Target, a type II toxin-antitoxin system RelE/ParE family toxin from Haloferacales (possibly one domain of it): MSVARLKETLESLSKTVFEKQFRLDYQDLEDKVQEAVAEAIEELATEYLTEPWNHPQVKYIPDQGEIWRLKIGNQGKDIDHRIFFDINDEGLVFLTVEHRDHAYQS

Starting binder, a 113-residue nanobody numbered sequentially along its chain: QVQLQESGGGLVQPGGSLRLSCAASGTDFDSFFMGWYRQAPGKERELVASIIGDGVTSYAESVEGRFTISRDNVKNTLYLQMNSLKPEDTAMYYCRDFNSNSWGQGTQVTVSS

The two are predicted to dock like this:
Amino acid sequence: MSVARLKETLESLSKTVFEKQFRLDYQDLEDKVQEAVAEAIEELATEYLTEPWNHPQVKYIPDQGEIWRLKIGNQGKDIDHRIFFDINDEGLVFLTVEHRDHAYQS
Amino acid sequence: QVQLQESGGGLVQPGGSLRLSCAASGTDFDSFFMGWYRQAPGKERELVASIIGDGVTSYAESVEGRFTISRDNVKNTLYLQMNSLKPEDTAMYYCRDFNSNSWGQGTQVTVSS
């Protein structure tokens, strides 16, 4: 789906959806991480809602089911997380949030 | 089809307090992400406070420490407790449900001596 068509969809719907897994992930975060994630959600859902790809920390990830990633924090810092989201006919859909260290817990 | 109804606005003196309420109803209501906005005459509508999840809150710098957002999931009601009110807090206040992109009609807050 082209960026122009995605923009039209987001302008038409103007809403956010939080999937169950995202809510569970969020619940398990430390307080300071929850605050950082909430701030990022607010920014994305207000300032960038119709054009989330304009956010400097957003990246498109075609190889993982054509989803998007919003980076939270800095590499090697206390807060170093990723929010994964989709853009579809339900709006801006938050899927999961995970810490970069996820790979060390396999 | 979410319906939001604000109440609790009015005229108050500087330093006073008000509590706004936003009663929510409808078949698709989801309270995960809600907020209060305000719009003063001649200004753009601005986000004042938001609440996400189990009560993680965020505030505009201009109201932090004076305003408190909260909610009652049994009554489906969002609150804004406003303390130490200032003339610059004068505005129409709106409740928003971000998931359905629903807005209330607003309640006027006027802070004047």
């Amino acid at each position: 789906m082209s960026v122009a068509r995605l923009k039209e969809t987001l302008e038409s719907l103007s809403k956010t959806v939080f999937e169950k897994q995202f809510r569970l992930d969020y619940q398990d975060l430390e307080d300071k991480v929850q605050e950082a994630v909430a701030e990022a959600i607010e920014e994305l859902a207000t300032e960038y809602l119709t054009e989330p790809w304009n956010h400097p920390q957003v990246k498109y990830i075609p190889d993982q089911g054509e989803i998007w990633r919003l980076k939270i924090g800095n590499q090697g810092k206390d807060i170093d997380h990723r929010i994964f989201f989709d853009i579809n006919d339900e709006g801006l859909v938050f899927l999961t949030v995970e810490h970069r260290d996820h790979a060390y817990q396999s | 089809q979410v319906q939001l109804q604000e109440s609790g606005g009015g005229l108050v003196q500087p330093g006073g307090s008000l509590r706004l309420s936003c009663a929510a109803s409808g078949t698709d209501f989801d309270s995960f992400f809600m907020g209060w906005y305000r719009q003063a005459p001649g200004k753009e509508r601005e986000l004042v406070a938001s609440i996400i999840g189990d009560g993680v809150t965020s505030y505009a710098e201009s109201v932090e420490g004076r305003f408190t957002i909260s909610r009652d999931n049994v009554k489906n009601t969002l609150y804004l407790q406003m303390n130490s009110l200032k003339p610059e807090d004068t505005a129409m206040y709106y409740c928003r449900d971000f998931n359905s992109n629903s807005w209330g009609q607003g309640t006027q807050v006027t802070v004047s001596s």

The site on the target comprised a strand (Lys15 to Phe18), the adjoining Leu13 and Ser14, and helical surfaces spanning Phe22 to Gln27 and Gln34 to Thr46. Every structure and binding outcome described here was computed, and none was measured.

## Candidate 1: Phe98Trp

Phe98Trp, in the binder's CDR3, was predicted to be helpful. Phenylalanine had only grazed target Lys15, Thr16 and Thr46. Tryptophan rested against Thr46 and formed a backbone-to-backbone hydrogen bond with Thr16, suggesting that the larger ring seated the loop better. Although binder Ser58 lost its hydrogen bond to target Glu42, this became the running best.

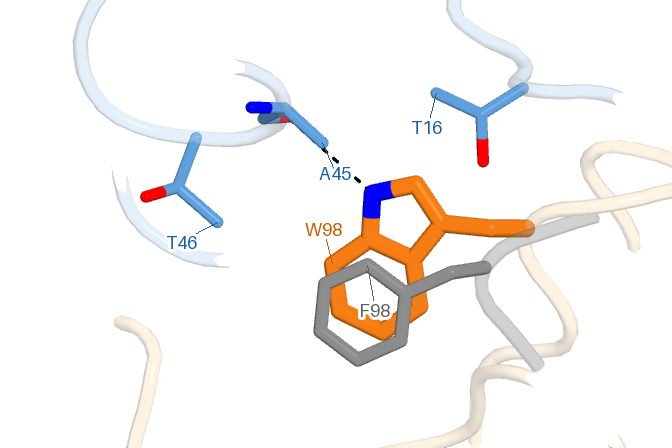
Phe98Trp, with the old side chain gray, the new one orange, and target Thr16, Ala45 and Thr46 blue. These views use one predicted model apiece and draw its polar contacts as dashes; the description keeps to bonds found in a majority of the models.

## Candidate 2: Arg96Met

Arg96Met, also in CDR3, was expected to hurt considerably. Arginine had lightly touched target Ser14, and the methionine variant could not be placed reliably. So faint a contact did not explain the loss.

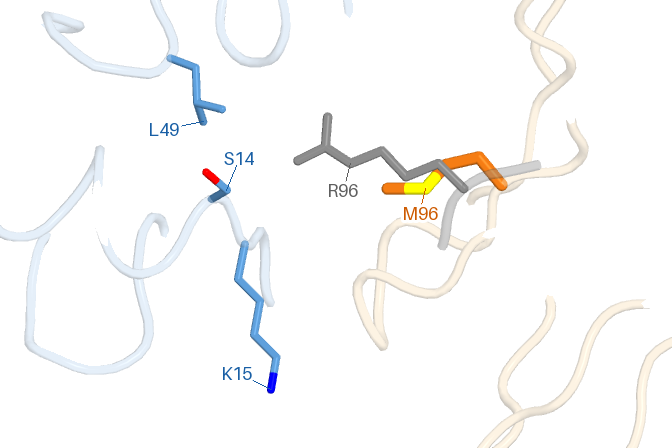
Arg96Met near target Ser14, Lys15 and Leu49.

## Candidate 3: Ser50Asn

With Ser50Asn in CDR2, the binder was predicted to bind far more weakly. Serine had just reached target Glu42, whereas asparagine yielded no dependable binding geometry. The position may have had little room for a larger side chain.

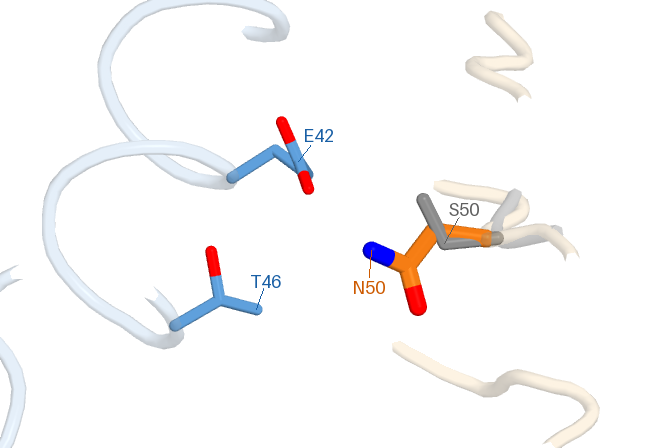
Ser50Asn laid onto the earlier pose, with target Glu42 and Thr46.

## Candidate 4: Asn101Tyr

The CDR3 change Asn101Tyr was predicted to be very harmful. Asparagine had lain against target Ser14 and Lys15. With tyrosine the complex became uncertain, perhaps because a bulky ring fitted poorly where a compact amide had sat.

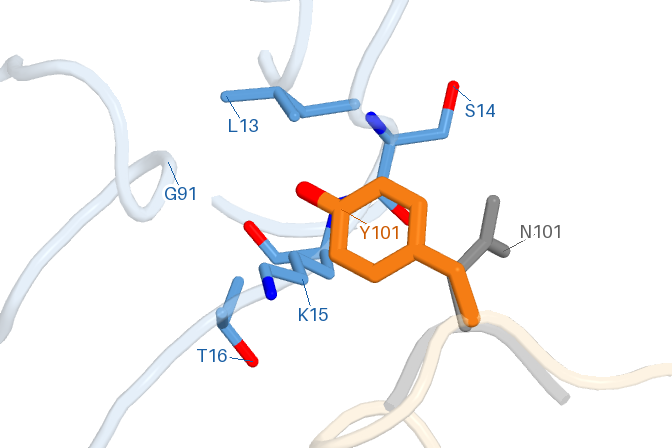
Asn101Tyr laid onto the earlier pose, with target Leu13, Ser14, Lys15 and Thr16.

## Candidate 5: Arg96Leu

Arg96Leu was expected to hurt badly. Like methionine, leucine replaced the arginine beside target Ser14 and left no convincing complex. Both changes removed charge and hydrogen-bond donors, so the position may have needed arginine's polar end.

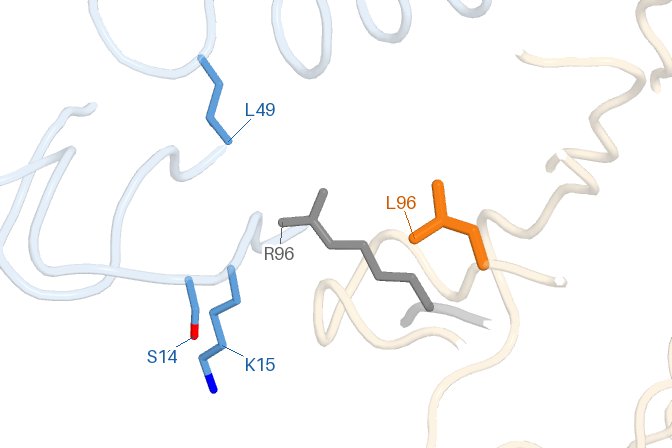
Arg96Leu near target Ser14, Lys15 and Leu49.

## Candidate 6: Ser58Arg

The variant carrying Ser58Arg in CDR2 was predicted to bind more tightly. Serine had scarcely reached target Glu42. Arginine lay along Ala38, Glu39 and Glu42 and formed salt bridges with both glutamates, while binder Ser50 gained a hydrogen bond to Glu42. A long, positive side chain appeared to suit this acidic helix face, and the change joined Trp98 in the running best.

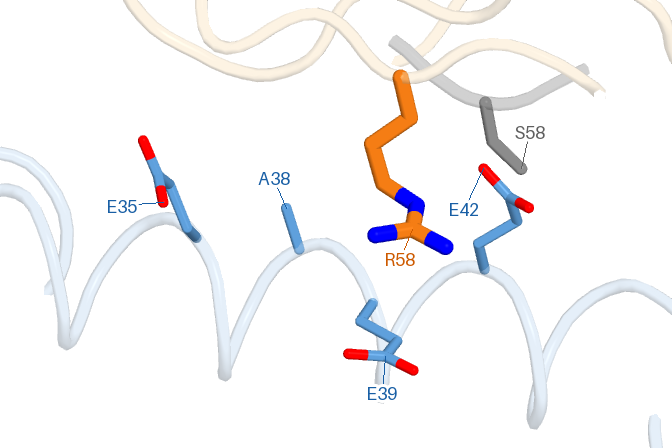
Ser58Arg with target Glu35, Ala38, Glu39 and Glu42.

## Candidate 7: Ile52Leu

Ile52Leu, in CDR2, was expected to help. Isoleucine had contacted target Tyr26, Ala38 and Ile41, and leucine exchanged Ile41 for Phe18. Binder Trp98 gained packing against target Thr16 and Ala45, while binder Phe32 and Phe33 lost contact with target Tyr26 and Glu42, respectively. Moving the side chain's branch point probably improved the hydrophobic fit. The running best now carried Trp98, Arg58 and Leu52.

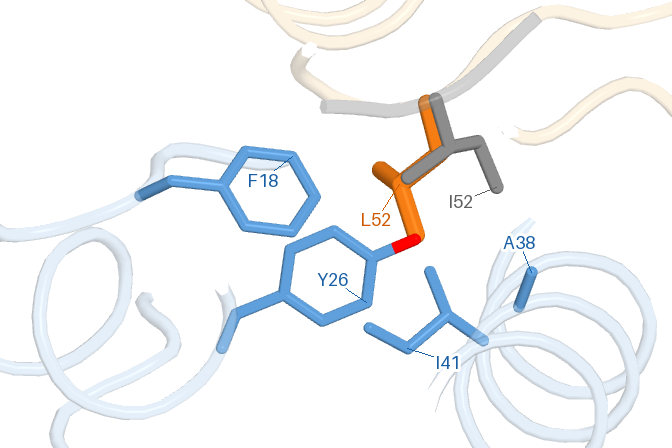
Ile52Leu with target Phe18, Tyr26, Ala38 and Ile41.

## Candidate 8: Asn99Gly

Much weaker binding was predicted for Asn99Gly in CDR3. Both residues only brushed target Lys15, Thr16 and Val17, but neighboring binder Trp98 shifted its packing from target Thr16 and Ala45 to Thr46. Glycine's flexibility may have loosened the loop that positioned the tryptophan.

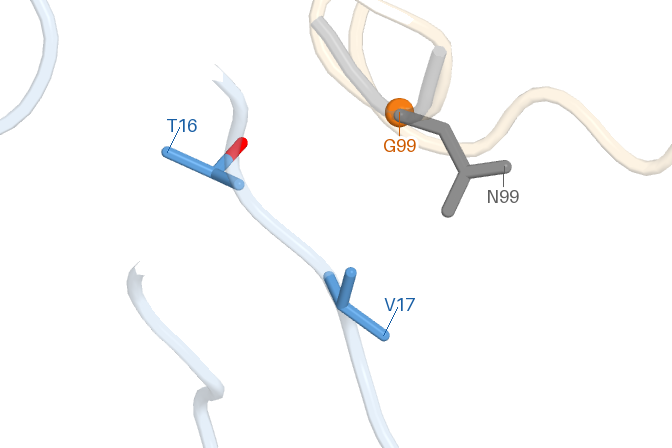
Asn99Gly beside target Thr16 and Val17.

## Candidate 9: Arg58Lys

Arg58Lys was predicted to be strongly harmful. In the running best, arginine spanned target Ala38, Glu39 and Glu42, with a salt bridge to Glu42. Lysine touched only Glu39, and the hydrogen bonds from binder Ser50 to target Glu42 and from binder Arg96 to the target Ser14 backbone disappeared. Charge alone seemed insufficient without arginine's reach and broad guanidinium group.

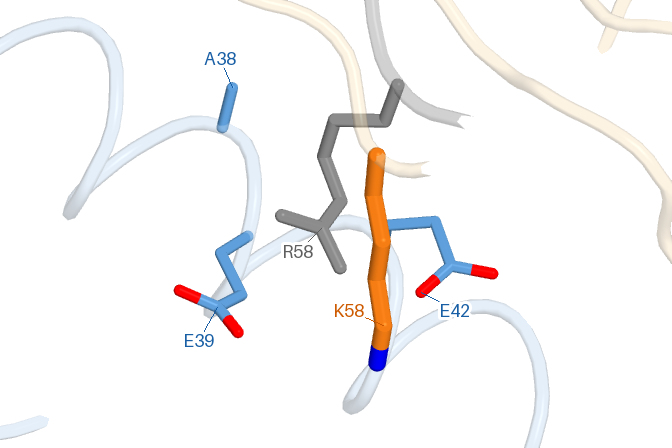
Arg58Lys with target Ala38, Glu39 and Glu42.

## Candidate 10: Phe33Tyr

In CDR1, Phe33Tyr was expected to hurt substantially. Phenylalanine had nestled against target Phe18, Ile41 and Ala45. Tyrosine lost Ala45, and binder Trp98 lost both its packing and its hydrogen bond with that same residue. The added hydroxyl may have crowded a closely fitted, nonpolar patch.

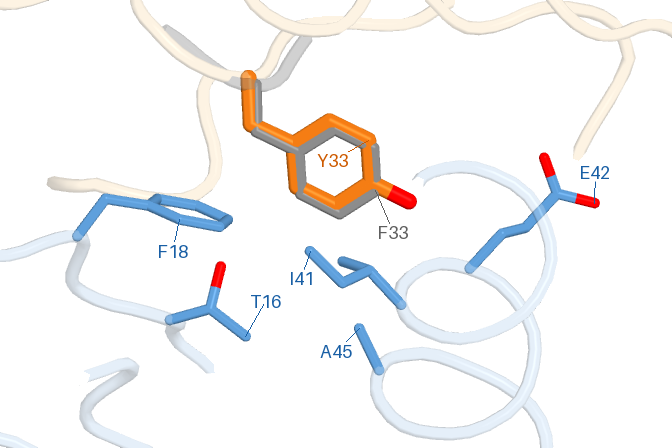
Phe33Tyr with target Phe18, Ile41 and Ala45.

## Candidate 11: Val56Gln

The CDR2 variant Val56Gln was predicted to bind much more weakly. Valine had covered target Gln34, Glu35 and Ala38, but glutamine retained only Gln34. Binder Phe33 and Trp98 also lost packing against target Ala45. A compact nonpolar residue apparently sat on this helix better than a long polar one.

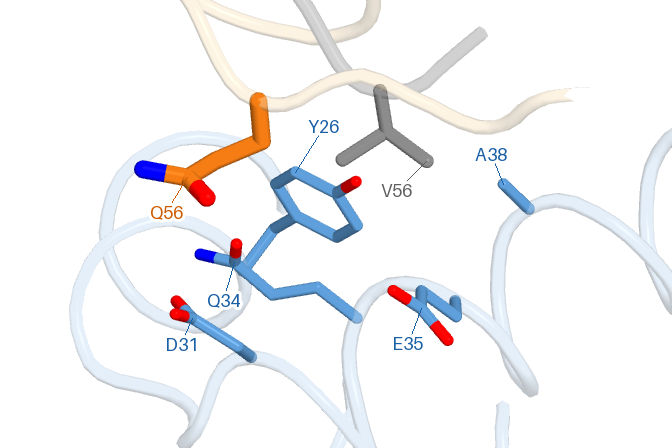
Val56Gln with target Gln34, Glu35 and Ala38.

## Candidate 12: Trp98Tyr

Trp98Tyr was predicted to do considerable harm. Tryptophan had pressed against target Thr16 and Ala45 and hydrogen-bonded to the backbone of each. Tyrosine merely skimmed this surface, as phenylalanine had, and the binder shifted position. A single ring seemed too small to bridge strand and helix.

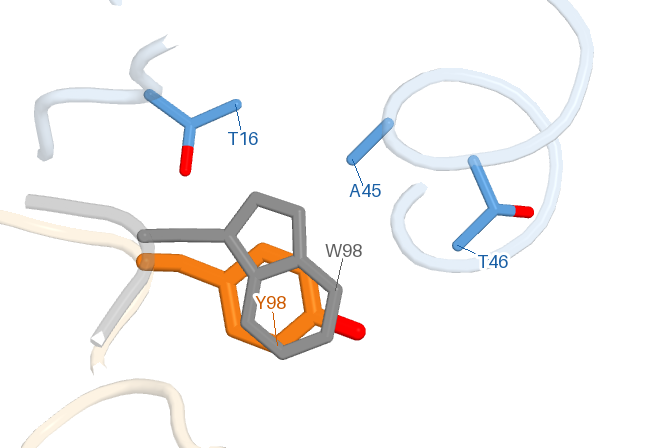
Trp98Tyr with target Thr16, Ala45 and Thr46.

## Candidate 13: Phe33Gln

A steep loss of binding was expected from Phe33Gln. It removed the ring lying against target Phe18, Ile41 and Ala45, and no reliable arrangement emerged. Together with the tyrosine result, this suggested that the patch required a wholly nonpolar partner.

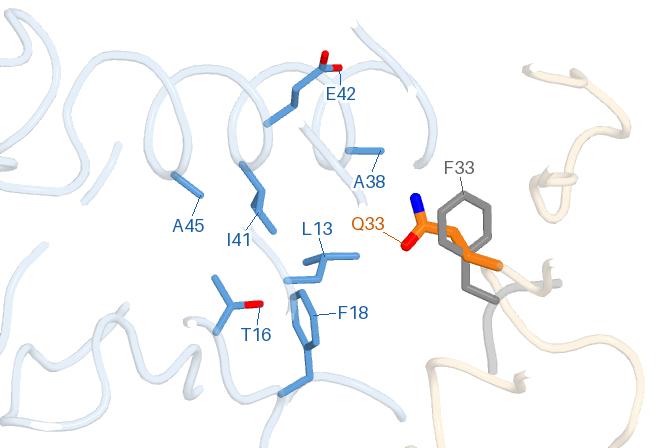
Phe33Gln with target Phe18, Ile41 and Ala45.

## Candidate 14: Ser50Arg

Ser50Arg was predicted to be markedly harmful. Arginine replaced serine's hydrogen bond to target Glu42 with a salt bridge and also reached Ala38. However, binder Phe33, Leu52 and Arg58 lost contact with target Ala45, Phe18 and Ala38, respectively. As with asparagine, extra bulk was a plausible cause, here apparently outweighing the new charge pair.

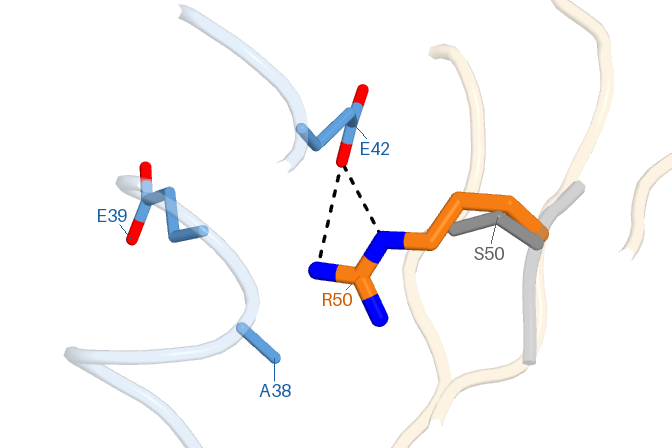
Ser50Arg with target Ala38, Glu39 and Glu42.

## Candidate 15: Phe32Met

Phe32Met, in CDR1, was expected to hurt severely. Phenylalanine had fitted against target Phe18, Phe22 and Arg23, while the methionine variant had no trustworthy placement. A flexible hydrophobic chain presumably could not substitute for a flat ring among these aromatic residues.

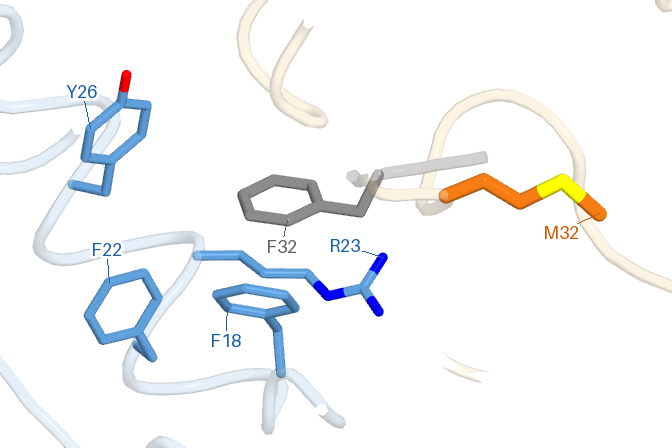
Phe32Met laid onto the earlier pose, with target Phe18, Phe22, Arg23 and Tyr26.

## Candidate 16: Trp98Asn

Trp98Asn was predicted to weaken binding greatly. The contacts with target Thr16 and Ala45 gave way to an uncertain complex. Asparagine could donate a hydrogen bond, but probably lacked the surface needed to fill this space.

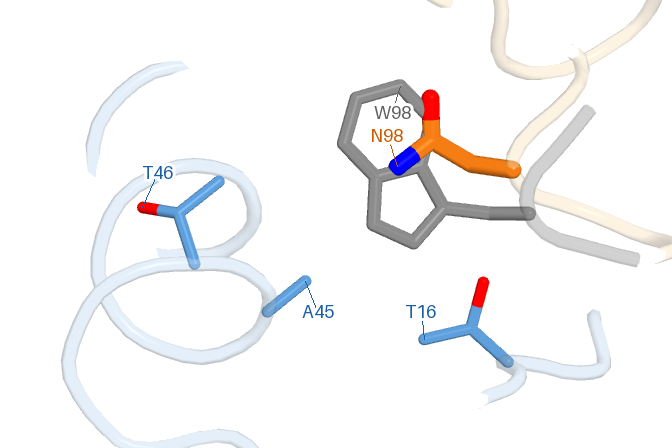
Trp98Asn with target Thr16, Ala45 and Thr46.

## Overall best and target preferences

The overall best was candidate 7, Ile52Leu/Ser58Arg/Phe98Trp, which was predicted to bind far more tightly than the starting design, with moderate confidence in its modelled interface.

Its sequence was: QVQLQESGGGLVQPGGSLRLSCAASGTDFDSFFMGWYRQAPGKERELVASILGDGVTRYAESVEGRFTISRDNVKNTLYLQMNSLKPEDTAMYYCRDWNSNSWGQGTQVTVSS

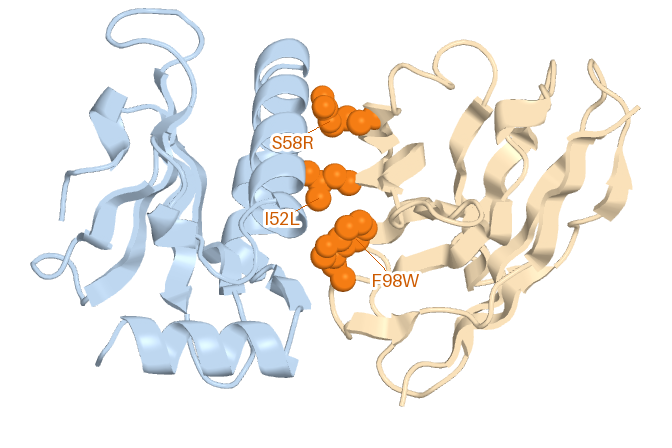
The final complex, with the target pale blue, the binder pale orange and the changed side chains as orange spheres.

The predictions favored a hydrophobic core around target Phe18, built from binder Phe32, Phe33 and Leu52, with compact Val56 on the adjacent helix and a large Trp98 ring bridging target Thr16 and Ala45. Target Glu42 was best served by arginine at binder position 58 and a small serine at 50. In CDR3, Arg96 and Asn101 hydrogen-bonded to the target backbone at Ser14 and Leu13, and Asn99 may have steadied the loop. Binder Asp30 paired with target Arg23 and framework Leu47 touched target Glu42, although neither binder residue was varied.

The predictions argued against polar groups at binder positions 33 and 56, added bulk at 50 and 101, nonpolar residues at 96, anything tried that was smaller than tryptophan at 98, methionine at 32, lysine at 58 and glycine at 99.